# Shaping a nanobody against an immunity protein

The target is an Immunity protein 45 domain-containing protein from Lachnospiraceae.

Target sequence: MKYDELDFFEFFESEPFYLFEKEVGICSYSYEKDDFKIYASLSCYEDCIGIVISYKESTVYSGEIRNIKEIKKFDTDILKVVTDKNWIFLKKWPNIGIDFDERLE

Starting nanobody, numbered sequentially along the chain: EVQLVESGGGLVQPGRSLTLSCAASGFNSGIGVRGWYRQAPGKQRELVAAIYRDYTYYADSVKGRFTISRDNAKNSIYLQMNSLRPEDTALYYCAAYRLVEDDAYWGQGTQVTVSS

However plausible they seem, all the structures and binding effects described here are computed predictions, not measurements.

## The binding loops

What happens when Y52L/R53Y/Y55F/E101R changes three residues in the binder's CDR2 and reverses a charge in CDR3? The mutant ranks worse than the starting design. Neither has a reliably modelled position on the target, so contacts cannot explain the difference.

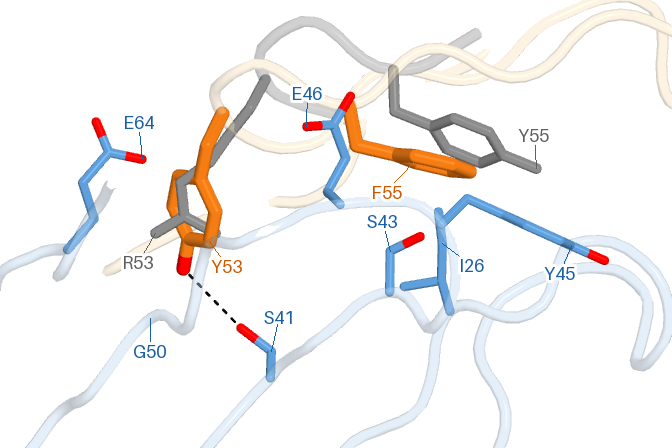
Y55F and R53Y, with old side chains in gray, new ones in orange, and target residues including I26, E46 and E64 in blue. The close-ups each come from a single predicted structure, whose polar contacts are dashed; a bond that most other predictions lack is treated as absent in the text.

How does the starting design respond to A50L/Y55T/Y97V/D102L? Its ranking is essentially unchanged. CDR2 and CDR3 each lose a tyrosine and gain a leucine, but the binder still finds no clear way to sit on the target, and the substitutions are dropped.

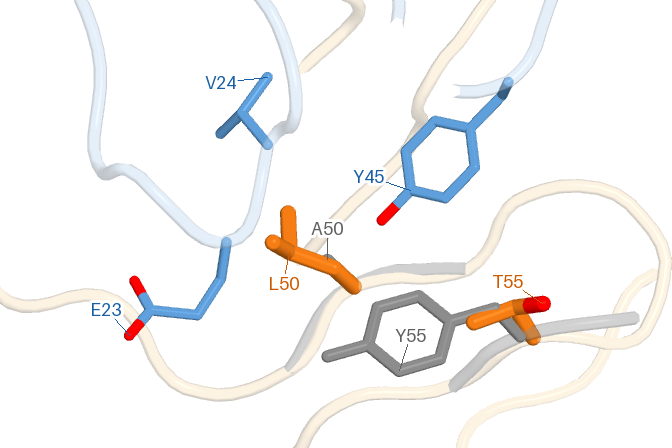
Y55T and A50L with target E23, V24 and Y45, the old binder overlaid on the new pose.

What about the conservative pair V33L/L99M, in CDR1 and CDR3? The predicted effect is neutral. Both positions stay hydrophobic, the binding geometry stays uncertain, and the starting design remains the parent sequence.

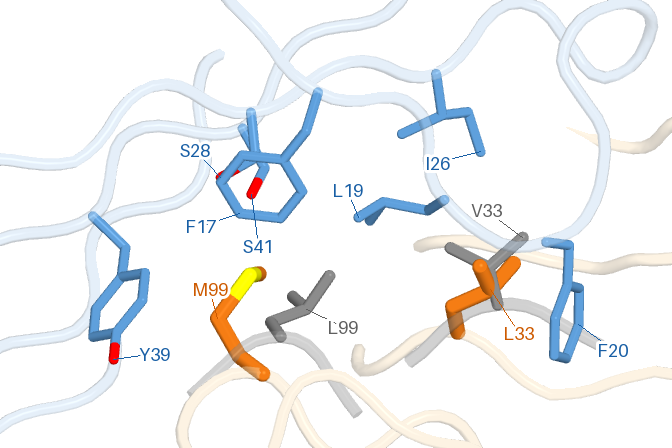
V33L and L99M with target residues including F17, L19, F20 and Y39.

## CDR2 and its surroundings

Where does R53F/D102E take the design? Predicted affinity rises, and this mutant becomes the parent sequence. A well-defined complex appears, with F53 in CDR2 lying against target C48, I49, G50 and E64, and E102 in CDR3 against target F17. Glycine leaves a strand's surface open, so a flat ring plausibly fits over G50 better than a flexible, charged arginine. This comparison cannot divide the credit between the two substitutions, however.

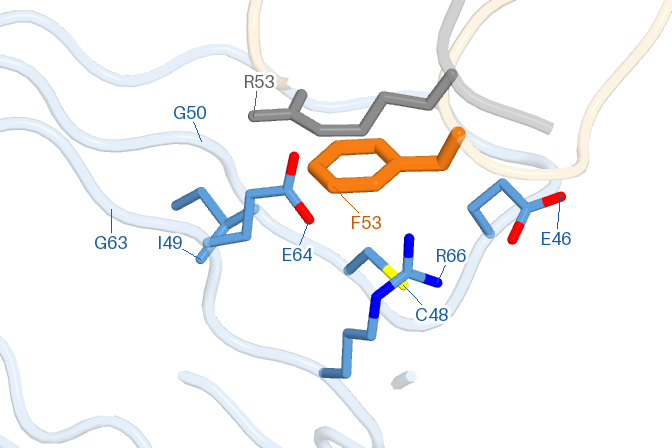
R53F with target residues including C48, I49, G50 and E64.

What if F53R/Y57V restores the arginine and shrinks another CDR2 side chain? The calculation strongly disfavors it. In the parent sequence, F53 covers the patch around target G50 and Y57 rests on target E23 and V24, whereas the mutant has no dependable placement. That fits a role for the ring at 53, although two aromatics leave at once.

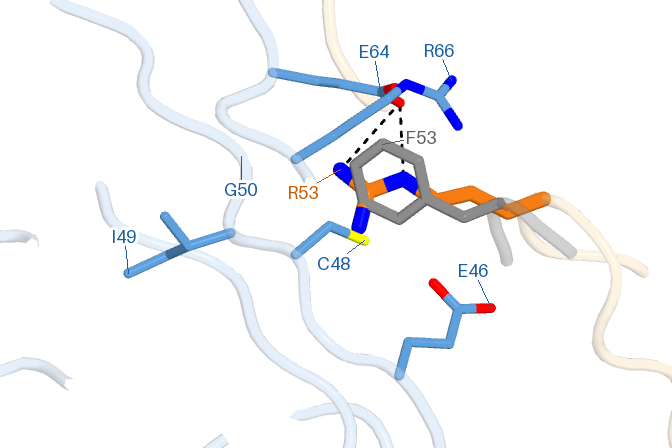
F53R with target residues including C48, G50, E64 and R66.

Does Y57W, on its own, make a difference? Predicted affinity holds about level, and tyrosine stays. Tryptophan meets the same helical target residues, E23 and V24. Elsewhere, binder I31 gains contact with target E64, while binder Y37 loses a hydrogen bond to target E21. Either aromatic side chain seems to serve here.

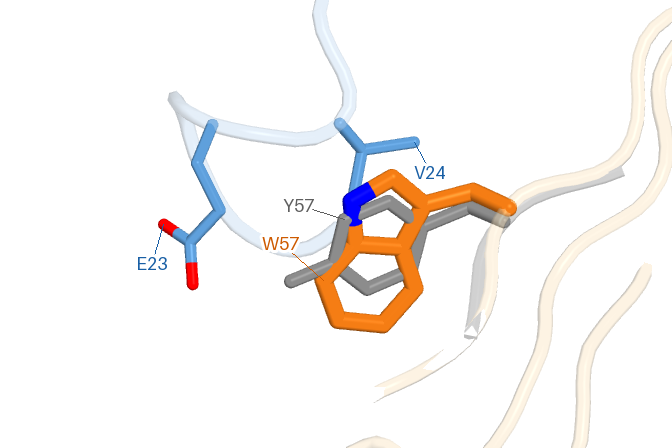
Y57W with target E23 and V24.

How does I31K/Y52W/F53S/Y55L fare? It ranks worse than the parent sequence. Before the change, binder Y52 lies against target I26 and S41 through S43, hydrogen bonding to the S41 side chain and the backbones of S41 and L42. Binder F53 and Y55 add their own contacts, and I31 in CDR1 touches target G63. Afterward the pose is uncertain. Replacing three CDR2 aromatics probably disrupts a shared fit, but no one substitution can be blamed.

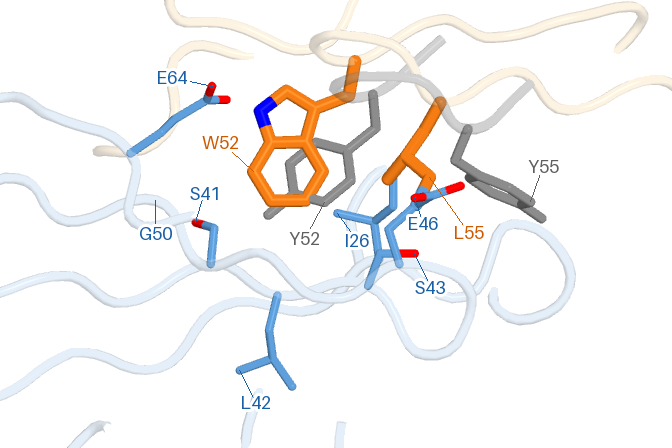
Y52W and Y55L with target residues including I26, S41, L42 and E46.

What follows from R34W/F53I? The calculation has no real preference, so the parent sequence stands. Position 34 in CDR1 only grazes target F20 with either side chain. Binder I53 keeps target C48, I49 and E64, trading G50 for R66, while neighboring binder residues gain some contacts and lose others. In this pairing, at least, a sizeable aliphatic group seems able to stand in for the ring.

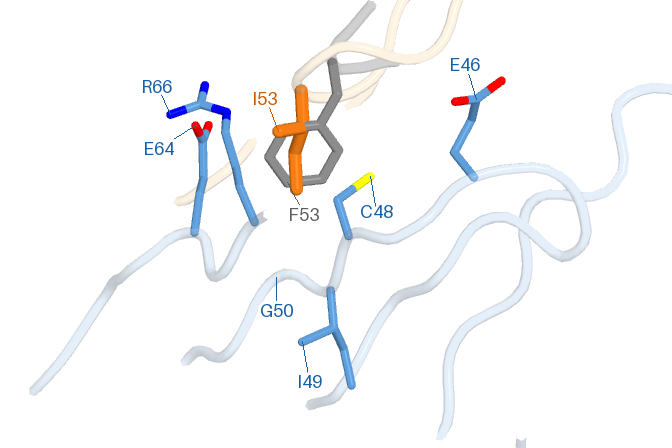
F53I with target residues including C48, I49, E64 and R66.

And the single substitution Y55I? Its predicted effect is negative. The CDR2 tyrosine nestles against target I26, Y45 and E46 and hydrogen bonds to the backbone of target V24, while its own backbone bonds to E46. With isoleucine, the complex is no longer reliably modelled. Hydrophobicity alone appears insufficient, and the ring's reach, its hydroxyl or both probably help hold this pose.

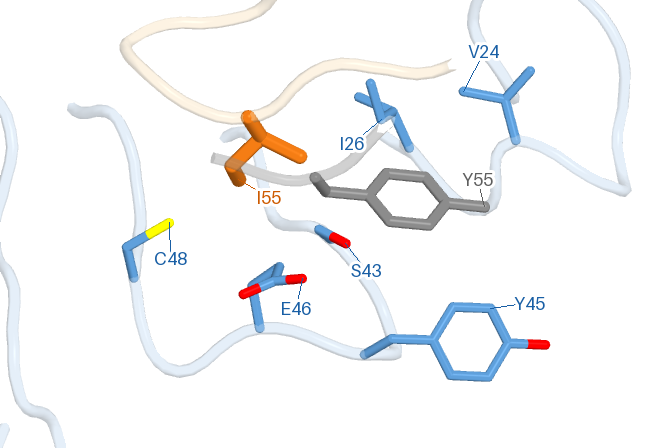
Y55I with target residues including V24, I26, Y45 and E46.

How does Y52I/Y97W, replacing a tyrosine in each of CDR2 and CDR3, compare? Predicted affinity falls, and the binder's placement becomes unclear. Isoleucine cannot reproduce the side-chain hydrogen bonds from Y52 to target S41 and L42. Binder Y97 had fitted against target F17, L19 and F20 and bonded to the F20 backbone, an arrangement that bulkier tryptophan may not match. Either change could be responsible.

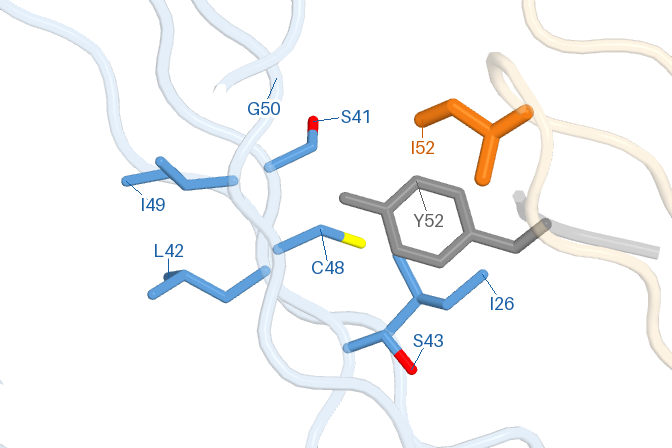
Y52I with target residues including I26, S41, L42 and S43.

What comes of the more polar set G30N/Y52R/Y55Q/L99R? This mutant ranks far worse and has no trustworthy pose. G30 in CDR1 had no lasting contact to lose, but both CDR2 tyrosines did, and L99 in CDR3 lay against target S41 and V52. Charged and amide side chains are probably poor replacements on these partly nonpolar surfaces, though their separate effects are unknown.

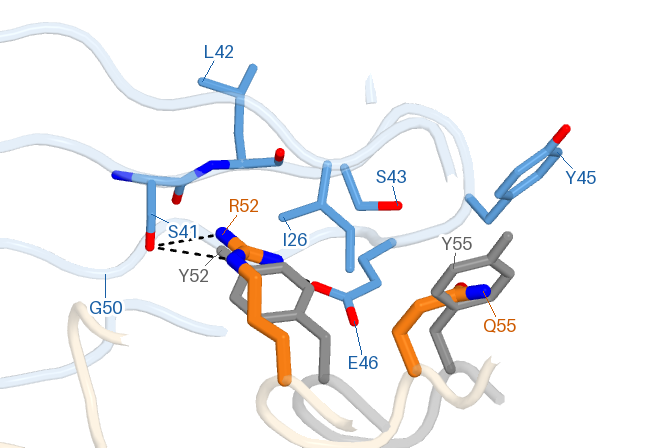
Y52R and Y55Q with target residues including I26, S41, Y45 and E46.

## Across the three loops

What does V33L/D54S/R98Y/D103Q do? It is favored by the calculation, and all four substitutions enter the parent sequence. In CDR2, D54 had a salt bridge with target R66 but sat close to the like charge of target E46. Neutral serine instead hydrogen bonds to target E64 through both side chain and backbone, which plausibly suits this acidic neighborhood.

In CDR1, L33 keeps target L19 and F20 but leaves I26, while CDR3 positions 98 and 103 make no persistent contact before or after. The pose also shifts, bringing binder Y52 onto target L19, binder F53 onto target G63 and binder L99 onto target F17, at the cost of some CDR2 hydrogen bonds. The gain cannot be assigned to one substitution.

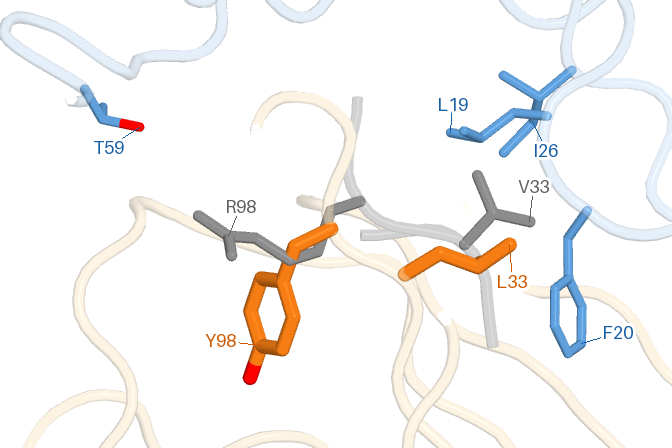
V33L and R98Y with target L19, F20, I26 and T59.

How is S29R, in CDR1, received? It ranks about the same and is not kept. Serine only brushes target T59, whereas arginine hydrogen bonds to it through the binder's backbone, and framework Y37 gains contact with target E21. The long, charged side chain seems tolerated without adding much of its own.

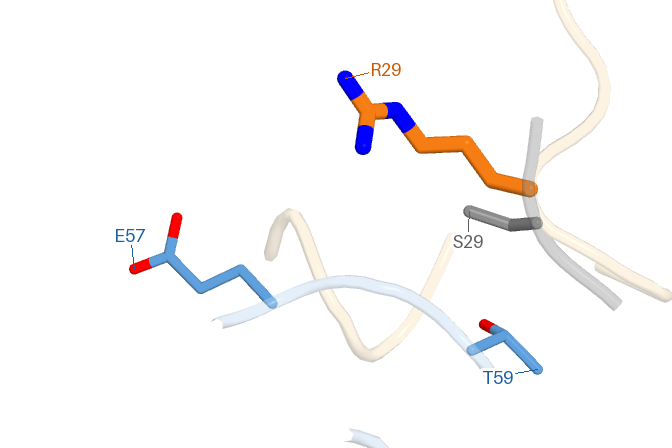
S29R with target E57 and T59.

What happens when E101Q turns a CDR3 acid into an amide? The predicted effect is positive, and Q101 is carried forward. Glutamate had no stable partner, but glutamine hydrogen bonds to the backbone of target E57. The two are similar in size, so the likely advantage is chemical: an amide can donate a hydrogen bond and approach an acidic residue without repulsion.

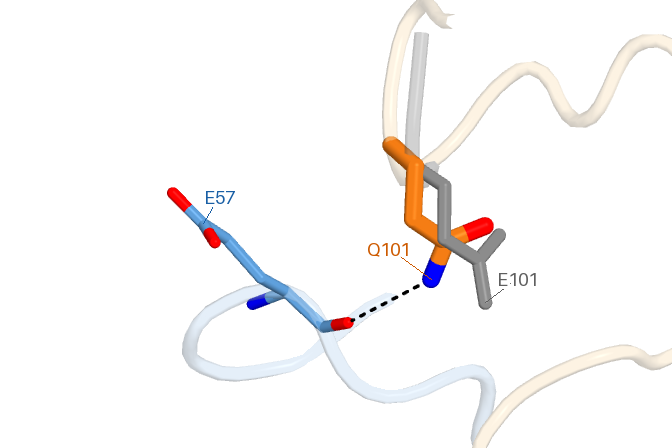
E101Q with target E57.

What about adding hydroxyls to CDR1 and CDR2 with I31T/F53Y? The calculation disfavors the pair. Binder residue 31 skims target S62 either way. Y53 retains contact with target G50, G63 and E64 and adds hydrogen bonds to S62 and the G63 backbone, so the contacts do not explain the decline. Perhaps those bonds fail to repay the cost of taking a hydroxyl out of water, or perhaps threonine alters CDR1.

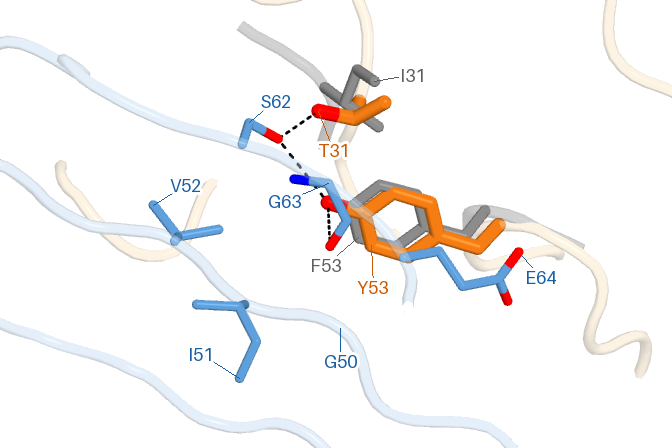
F53Y and I31T with target residues including G50, S62, G63 and E64.

How does the CDR2 pair A50M/F53T turn out? Predicted affinity falls sharply. Phenylalanine spanned target G50 and S62 through E64, but threonine reaches only E64, albeit with a hydrogen bond. Methionine extends to target F20 and V24, where alanine scarcely reached V24. Binder I31 gains contacts too, while binder Y52 loses target L19. Lost coverage at 53 is a plausible cause, although crowding by methionine may contribute.

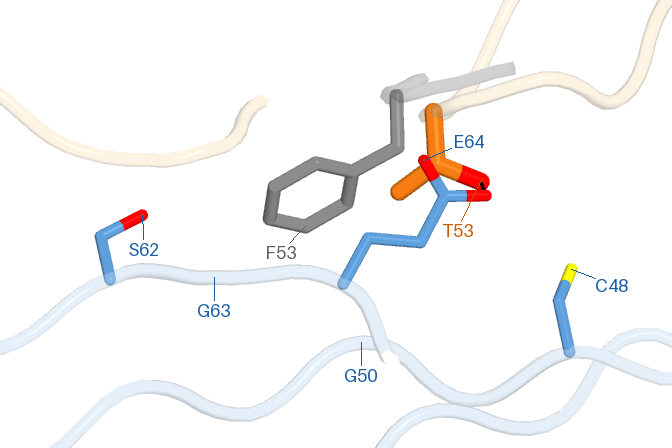
F53T with target C48, G50, S62, G63 and E64.

## CDR3 and CDR1

What if E102D returns this CDR3 position to its original, shorter acid? The mutant ranks better and becomes the parent sequence. E102 had by now formed a salt bridge with target K37, and D102 has no regular contact at all. Elsewhere, binder L33 and L47 gain target V24 as binder Y57 loses it, and binder A104 meets target F20. The local contacts do not explain the gain, but this hydrophobic repacking may outweigh the lost ion pair.

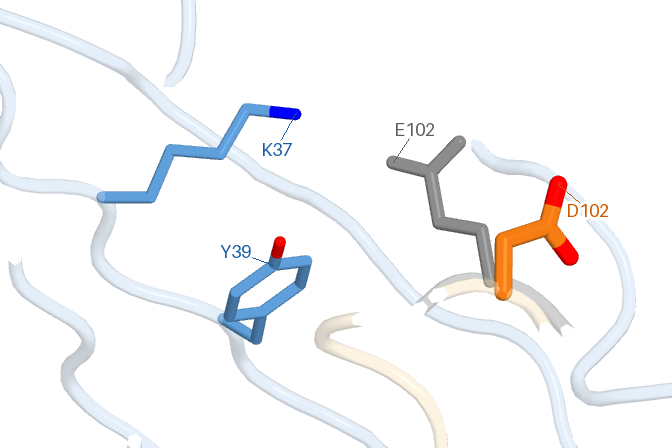
E102D with target K37 and Y39.

What is the effect of S29I/A104T, which puts branched side chains in CDR1 and CDR3? The predicted effect is strongly negative. In the current parent sequence, S29 hydrogen bonds to the backbone of target T59, whereas I29 makes no sustained contact. T104 only grazes target F20, on which alanine rested, and framework L47 moves from target E23 and V24 to F20 and E21. Both sites lose contact, so this pair alone cannot separate their roles.

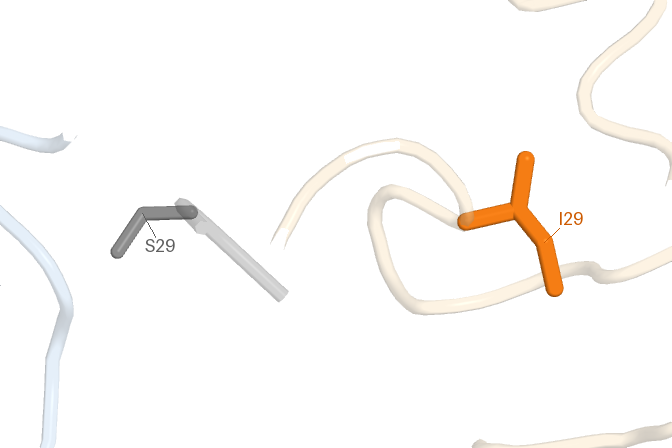
S29I from the double mutant, with the old binder overlaid on the new pose and no target residue near enough to draw.

And S29I with A104 left alone? It also ranks far worse, so this substitution suffices for a large predicted loss. The bond to target T59 disappears, as do the bond from binder Q101 to target E57 and the contacts of binder L33 and L47 with target V24. Since arginine was tolerated in an earlier parent sequence, size alone is an unlikely cause. A nonpolar side chain branching close to the backbone may keep the loop from approaching T59.

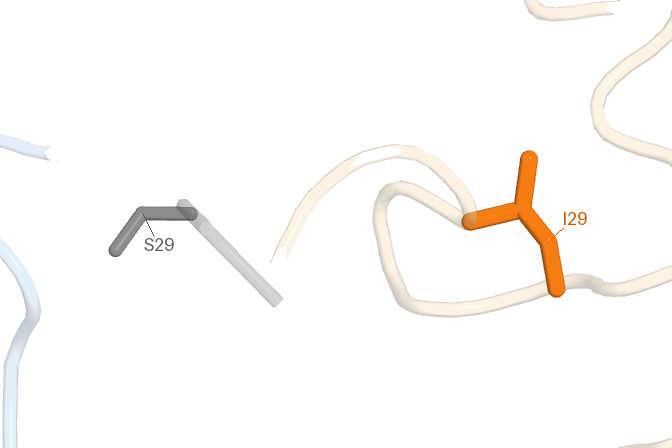
S29I alone, with the old binder overlaid on the new pose and no target residue close enough to show.

## The whole interface

The best design is the one reached with E102D. It ranks far better than the start, has a confidently modelled interface, and carries V33L/R53F/D54S/R98Y/E101Q/D103Q.

Final sequence: EVQLVESGGGLVQPGRSLTLSCAASGFNSGIGLRGWYRQAPGKQRELVAAIYFSYTYYADSVKGRFTISRDNAKNSIYLQMNSLRPEDTALYYCAAYYLVQDQAYWGQGTQVTVSS

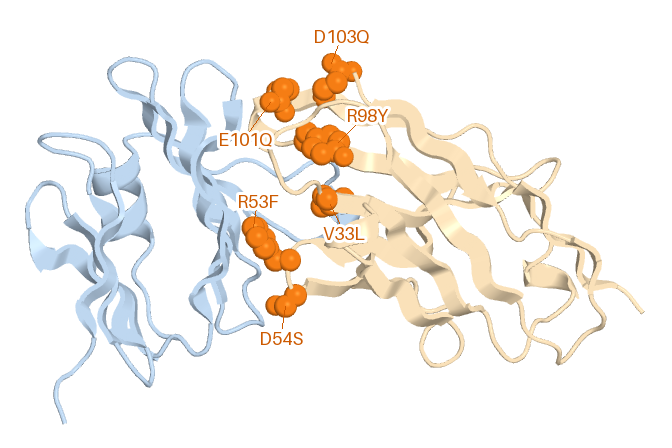
The final complex, with the target in pale blue, the binder in pale orange and side chains that differ from the start as orange spheres.

What, then, does this target want from a binder? The predictions favor an aromatic CDR2, with Y52 against target L19 and I26, and Y55 against target V24, I26, S43 and E46 while bonding to the V24 backbone. Binder position 53 appears to need a substantial hydrophobic group, with phenylalanine covering target G50 and S62 through E64. Beside it, a small neutral serine at 54 bonds to target E64.

The target's hydrophobic F17, L19, F20 and V24 are covered collectively by binder L33, Y97, L99 and A104 and by framework Y37, L47 and W106. Several of these were never varied, so their importance is inferred from contacts alone. Polar links complete the model: framework R45 pairs with target E21, while binder S29 and Q101 bond to the backbones of target T59 and E57.

The predictions argue against isoleucine at binder positions 29 and 55 and glutamate at 101. Less directly, since other substitutions came along, they discourage replacing Y52 or putting a small polar or charged residue at 53. Overall, they favor preserving broad hydrophobic coverage and placing neutral hydrogen-bonding groups near target E57 and E64, rather than adding every possible hydrogen bond or salt bridge.